# Designing a nanobody against an aphid PRY1-like protein

The target is protein PRY1-like isoform X2 from the aphid tribe Macrosiphini, and the sequence used may be a single domain of it. The site consists mostly of loops, bordered by helices and a short piece of strand.

Target sequence: MALNDLSQNWANELAKRDVASHRPNNAYGENIYTIKSTEQVTELGIKAVNSWYNEIKYFDFQGSNDDMAASTKAFHFTQVIWKDSSELGVGASKSSKSGKLYVVCNYDPHGNIRSQFKDQVLQPSAGVP

Starting nanobody: EVQLLESGGGLVQAGDSLRLSCAASGRTDIIYAMGWFRQAPGKEREFVAAITWSGGRTYYADSVKGRFTISRDNAKNTVYLQMNSLKPEDTAIYYCAAISYGYGYDLDDPNAYNYWGQGTQVTVSS

The predicted pose of the binder on its target:
Amino acid sequence: MALNDLSQNWANELAKRDVASHRPNNAYGENIYTIKSTEQVTELGIKAVNSWYNEIKYFDFQGSNDDMAASTKAFHFTQVIWKDSSELGVGASKSSKSGKLYVVCNYDPHGNIRSQFKDQVLQPSAGVP
Amino acid sequence: EVQLLESGGGLVQAGDSLRLSCAASGRTDIIYAMGWFRQAPGKEREFVAAITWSGGRTYYADSVKGRFTISRDNAKNTVYLQMNSLKPEDTAIYYCAAISYGYGYDLDDPNAYNYWGQGTQVTVSS
Repeated sequence: MALNDLSQNWANELAKRDVASHRPNNAYGENIYTIKSTEQVTELGIKAVNSWYNEIKYFDFQGSNDDMAASTKAFHFTQVIWKDSSELGVGASKSSKSGKLYVVCNYDPHGNIRSQFKDQVLQPSAGVP
Repeated sequence: EVQLLESGGGLVQAGDSLRLSCAASGRTDIIYAMGWFRQAPGKEREFVAAITWSGGRTYYADSVKGRFTISRDNAKNTVYLQMNSLKPEDTAIYYCAAISYGYGYDLDDPNAYNYWGQGTQVTVSS
């Protein structure tokens, strides 16, 4: 899958540089998670998603689109749950220099579109119709 | 995708002013913030100024505070850097950059920026 390959290649580059940075000119949504850990790479996916999802506490579902587009602490969460993002690529890599682990996810289509937060970021499914 | 095109660079004398422009095109509805970085020969790229698209909050490097002003025109998808009281040490290639959504929230960190322009030269002679 090309999206997995793209994500893995970027994770490898981040591990080589030993710094978290977004892929330049990326057409896809991108979430990056880093941690210094001795854990297996497969366990990191769960930690990454939990870390990103936990930003829900910073997101105001009652806000305007402008308020939501300014919610800088929640942008990983909003990409994770972005309604129209239907494809996911995942890559992970470990820096041989620092031992830091990098998880990169790419989302297609790109989320976090300024005028669309209210329509794309829906409250969790805990019984709300 | 987002494309960024800088303009307004040139050669000026110390004490003069210049105004840089950066026009964004393409998927501009995903831009959270835009900023300016600069790089002098043999030096690392350094943060100059940034502005958020919503709310219009501005951030400046200490070395330019009080002399440079960043502003935006959302209808034209353009940011401006007004540079007053220019000094020879301001000589650099100035790069426009944009964040489509945040890894991190530090607008002075070039690693947060995922779109970059090609740069425009500013030269300040004594």

Both chains are numbered sequentially, without antibody numbering. Every structure and every verdict on binding here comes from computation, not experiment. Each trial alters the nanobody and is compared with the baseline, the best design up to that point.

## The CDR3 and CDR1 loops

The starting design has no reliable placement on the target, so none of its residues has known contacts. Is predicted binding gained or reduced with Y101F in CDR3?

Reduced. Phenylalanine keeps the tyrosine ring and drops its hydroxyl, but the complex remains too uncertain to show what that costs.

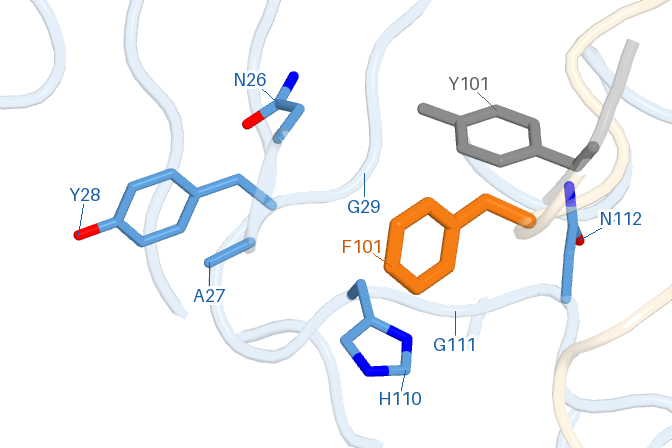
Y101F near target Asn26, Tyr28 and His110, with the old side chain gray, the new one orange and target residues blue. Throughout, dashed lines are the polar contacts of just the one model drawn; some don't hold up in repeat predictions, and the text doesn't count them.

What is the expected binding outcome of G102K, at the next position in CDR3?

Probably diminished binding. No convincing complex forms. Lysine adds bulk and charge and restricts a backbone that glycine leaves flexible, and any of these might matter.

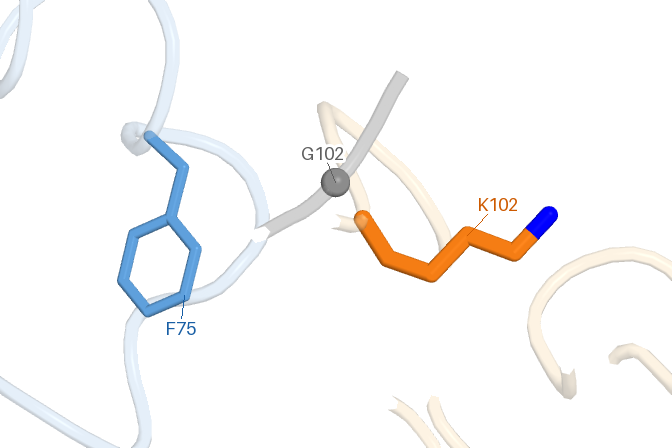
G102K near target Phe75.

Would D29V, in CDR1, help or hurt the predicted interaction with the target?

Hurt. A branched hydrocarbon replaces an acid, and the nanobody's position stays unresolved, leaving no contacts to explain the loss.

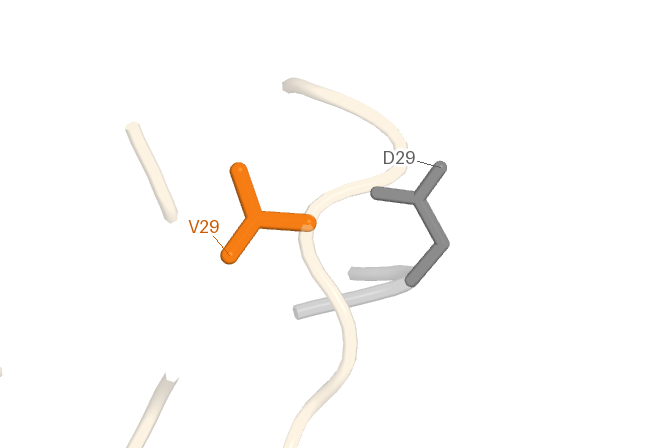
D29V, with the old binder laid onto the new pose and no target residue close enough to draw.

Is modelled binding gained or reduced with Y101L?

Reduced. Leucine offers neither the ring nor the hydroxyl of tyrosine, and the docking is still uncertain.

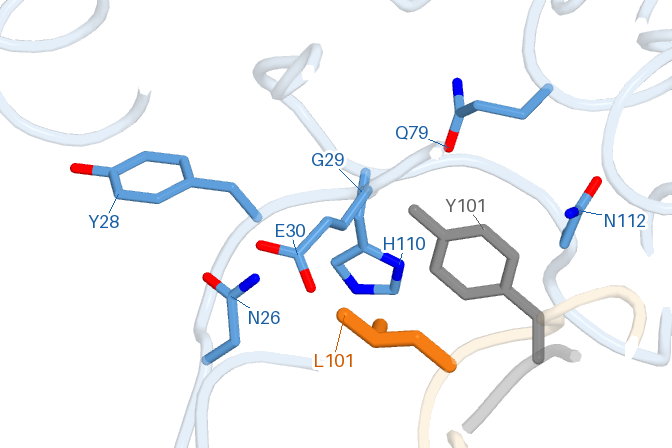
Y101L near target Asn26, Glu30 and His110.

What is the expected outcome of pairing D29M in CDR1 with Y103H in CDR3?

Probably diminished binding. One substitution removes a charge and the other brings a smaller, more polar ring. Their effects cannot be separated, and neither has trustworthy contacts.

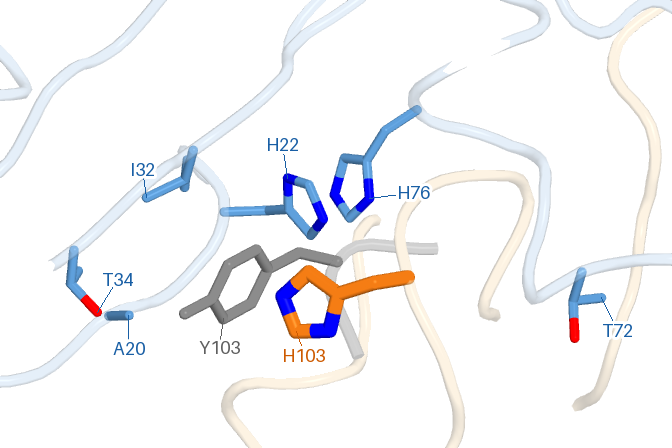
Y103H near target His22, Thr72 and His76.

## Positions across the binding loops

Would S54V, at a CDR2 serine with no established partner, help or hurt the predicted interaction?

Neither, really. Val54 does rest against target Asp66, but a hydrocarbon cannot hydrogen bond to that acid, which may be why it brings no clear benefit. The starting design remains the baseline.

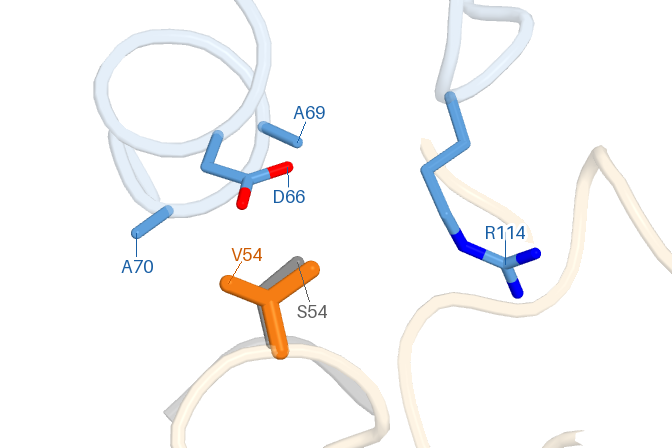
S54V near target Asp66, Ala69 and Ala70.

Is predicted binding gained or reduced with I31L in CDR1?

Neither; it's about the same. The substitution only moves a branch in a hydrophobic side chain, and the nanobody still lacks a definite position.

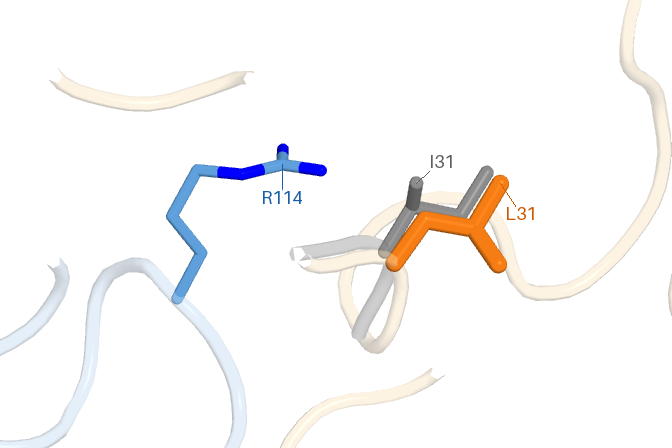
I31L near target Arg114.

What is the expected binding outcome of I30T in CDR1 together with N111E in CDR3?

Probably diminished binding. The pair trades hydrophobic surface for a hydroxyl and adds a negative charge, but the uncertain model cannot say which is responsible.

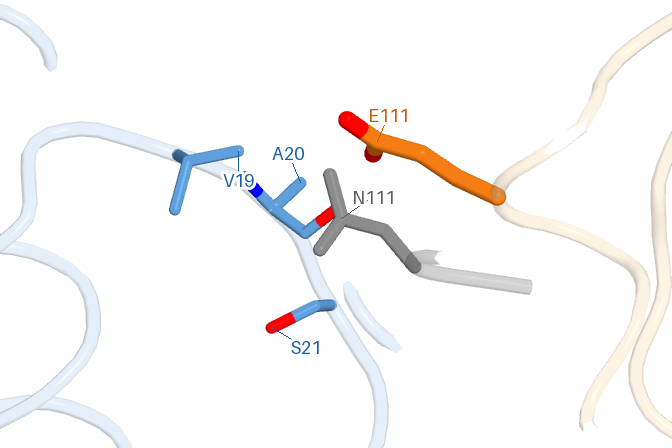
N111E near target Val19, Ala20 and Ser21.

Would Y101W help or hurt the modelled interaction?

Hurt. The larger ring yields no dependable complex. Like phenylalanine and leucine, tryptophan lacks the tyrosine hydroxyl, a tentative link among these losses.

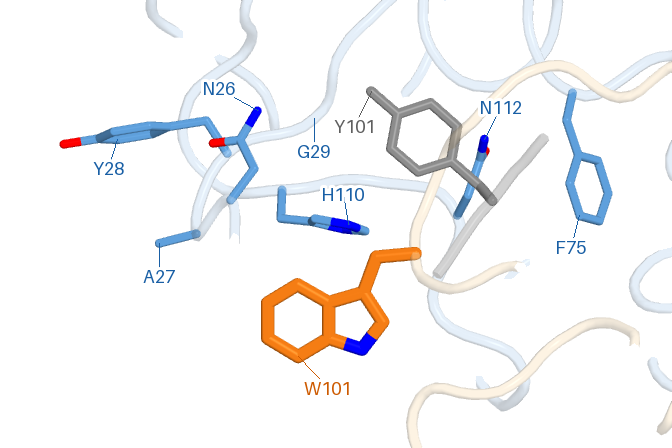
Y101W near target Asn26, Phe75 and His110.

Is predicted binding gained or reduced with R27N and D29T, both in CDR1?

Reduced. Opposite charges give way to neutral polar groups, and the placement remains doubtful. Every variant that replaces the nanobody's Asp29 fares worse, though only D29V tests that position alone.

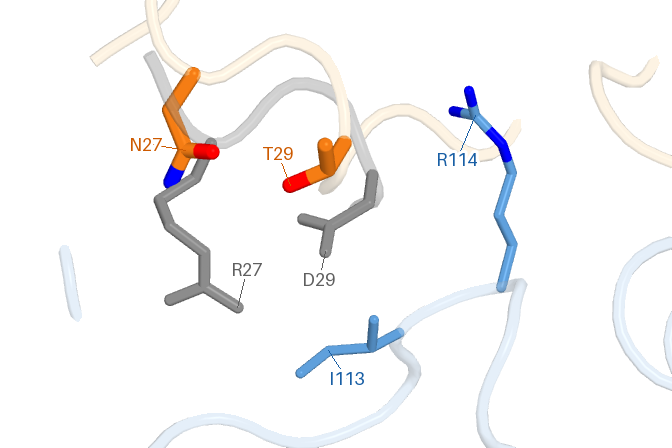
R27N and D29T near target Ile113 and Arg114.

What is the expected outcome of N111R with N114F, both in CDR3?

Probably diminished binding. Small amides become a long cation and an aromatic ring, with no credible contacts to account for the decline.

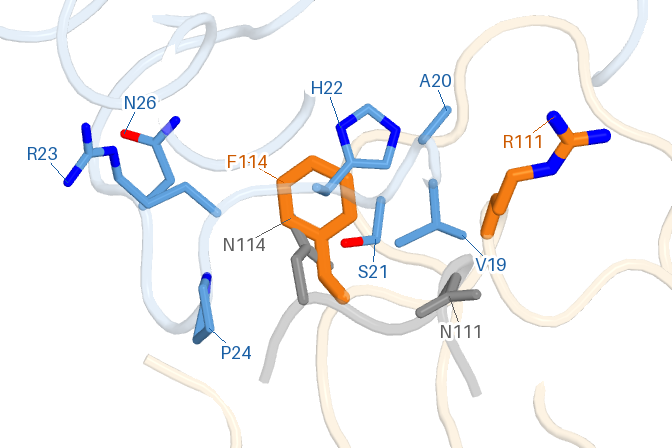
N111R and N114F near the target stretch from Val19 to Pro24, and Asn26.

## The loop bases and CDR2

Would M34E, at the end of CDR1 in the still unplaced starting design, help or hurt the predicted interaction?

Help, by a large margin, and it becomes the baseline. The nanobody now takes a definite position, yet Glu34 has no lasting contact with the target, so its own contacts do not explain the gain. This position usually faces into the nanobody fold, and the substitution may act by reshaping the loops. A charge there could also cost stability.

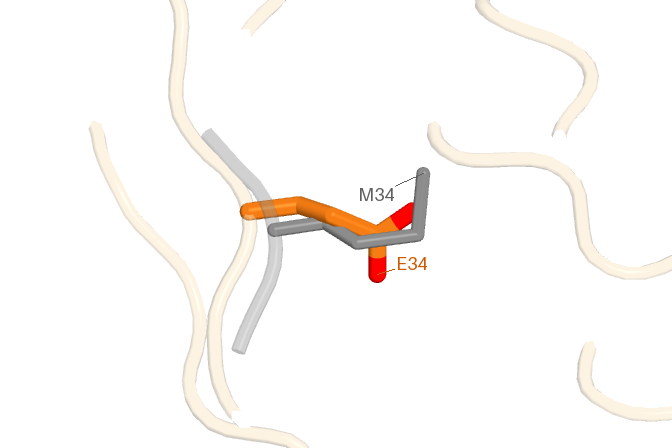
M34E, with no target residue close enough to draw.

In this baseline, the nanobody's Ser54 lies against target Ala70, while Ile99 at the base of CDR3 has no persistent target contact. Is predicted binding gained or reduced with S54N and I99D together?

Gained, and both are carried forward. Asn54 only grazes Ala70, and Asp99 has no regular partner on the target. The nanobody's Trp53, however, now packs against target Asp66 and hydrogen bonds to the backbone of Ala69. Meanwhile, the nanobody's Tyr32 loses a hydrogen bond to the backbone of target Arg114, and its Asn114 stops packing on target His22. The benefit probably comes from the loops settling differently, and neither substitution can take the credit alone.

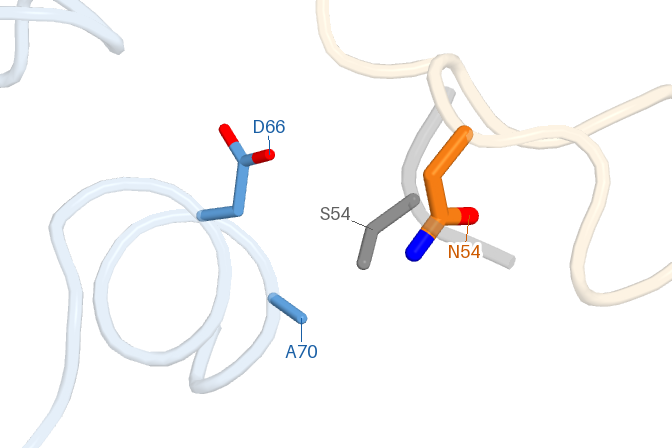
S54N near target Asp66 and Ala70.

## CDR3 and the target's histidines

The nanobody's Tyr103 packs against target His76. What is the expected binding outcome of Y103D?

Probably improved binding, making this the new baseline. Asp103 both hydrogen bonds to and packs against target His22 and His76, and the nanobody's Asn114 returns to His22. A carboxylate is a good acceptor for histidine NH groups, so the short acid likely bridges the rings as tyrosine does not. The earlier histidine here came with D29M in an unplaced design, so it offers little comparison.

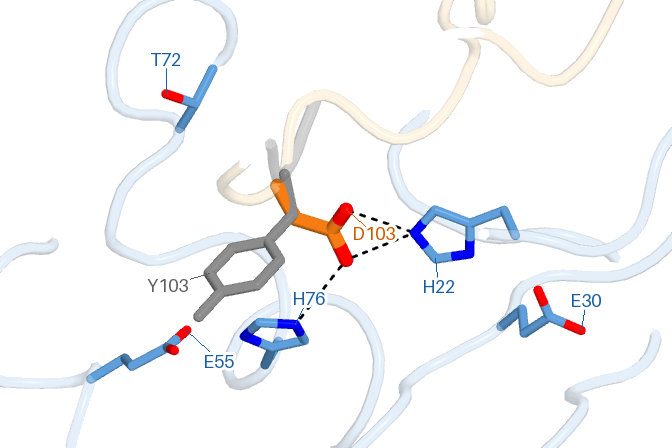
Y103D near target His22, Thr72 and His76.

The nanobody's Tyr101 now packs against target His22, Gly29, Glu30 and His110, and hydrogen bonds to Asn26 and the backbone of Tyr28. Would Y101W, tried on this baseline, help or hurt the predicted interaction?

Hurt, severely. Trp101 keeps the packing on target His22, Gly29 and Glu30 and leans on Asn26, but the hydrogen bonds and the His110 contact disappear. The nanobody's Asn114 also leaves His22. The pocket seems to need a ring of tyrosine's size tipped with a hydroxyl, which fits the earlier results for phenylalanine, leucine and tryptophan.

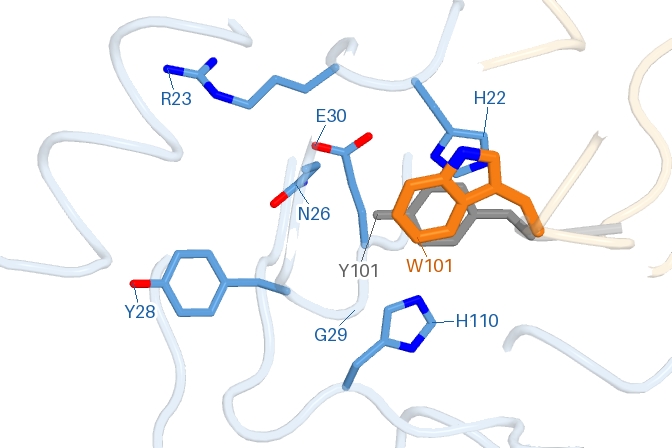
Y101W near target His22, Asn26, Tyr28 and His110.

## Packing by CDR2 and CDR1

The nanobody's Trp53 lies against target Asp66, Ala69 and Arg114. Is predicted binding gained or reduced with W53Y?

Neither; it's essentially unchanged, so tryptophan stays. Tyr53 keeps only the Arg114 contact, but the neighboring Asn54 gains packing on target Ala70 and a hydrogen bond to the backbone of Ala69. These may make up for the smaller ring.

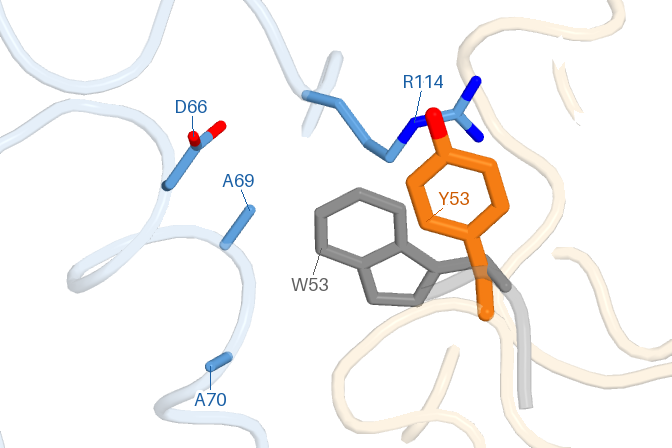
W53Y near target Asp66, Ala69, Ala70 and Arg114.

The nanobody's Ile30 packs against target His110 and Ile113. What is the expected binding outcome of I30N?

Probably diminished binding. Asn30 hydrogen bonds to His110 but gives up the packing, and the nanobody's Asn114 again loses target His22. The hydrogen bond apparently does not repay the lost hydrophobic contact. The earlier result with polar threonine agrees, although N111E accompanied it.

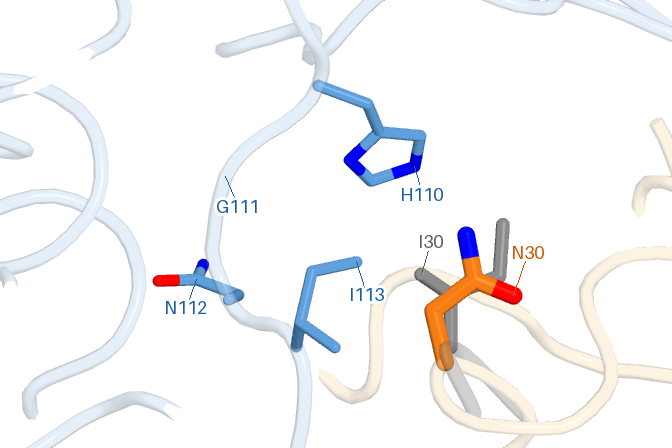
I30N near target His110, Asn112 and Ile113.

## The complete interface

The best design carries M34E, S54N, I99D and Y103D. It is predicted to bind far better than the start, with a confidently modelled interface.

Final nanobody: EVQLLESGGGLVQAGDSLRLSCAASGRTDIIYAEGWFRQAPGKEREFVAAITWNGGRTYYADSVKGRFTISRDNAKNTVYLQMNSLKPEDTAIYYCAADSYGDGYDLDDPNAYNYWGQGTQVTVSS

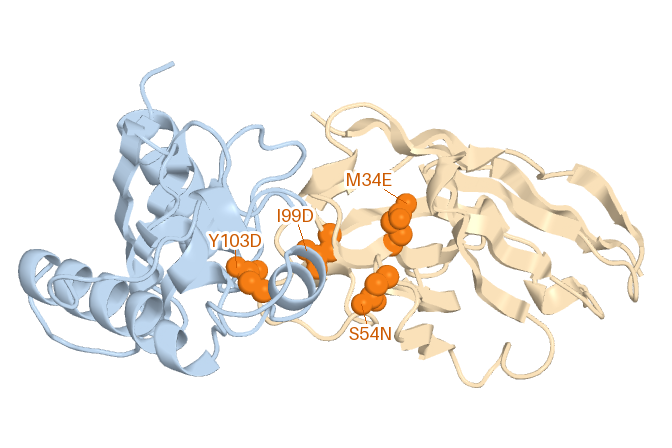
The whole final complex, with the target pale blue, the binder pale orange and side chains that differ from the start as orange spheres.

In CDR3, the predictions favor tyrosine at 101, packed among target His22, Gly29, Glu30 and His110 and hydrogen bonded to Asn26 and the Tyr28 backbone. They also favor a short acid at 103, between target His22 and His76. The nanobody's Tyr105, Asn111, Asn114 and Tyr115 extend this contact along the target loop from Ala20 to Asn26.

In CDR1, they favor a hydrophobic side chain at 30, against target His110 and Ile113. The backbones of the nanobody's Thr28, Asp29 and Ile31 hydrogen bond to target Arg114, while its Tyr32 packs on target Ala69, Phe75 and Arg114. In CDR2, either tryptophan or tyrosine serves at 53, against target Arg114. The predictions also favor Glu34 and the Asn54 and Asp99 pair, which probably act indirectly.

The changes they disfavor most clearly are replacing the nanobody's Tyr101 and making position 30 polar. On weaker evidence, from designs with no reliable placement, they also argue against lysine at 102, replacing Asp29, and the substitutions tried at 111 and 114.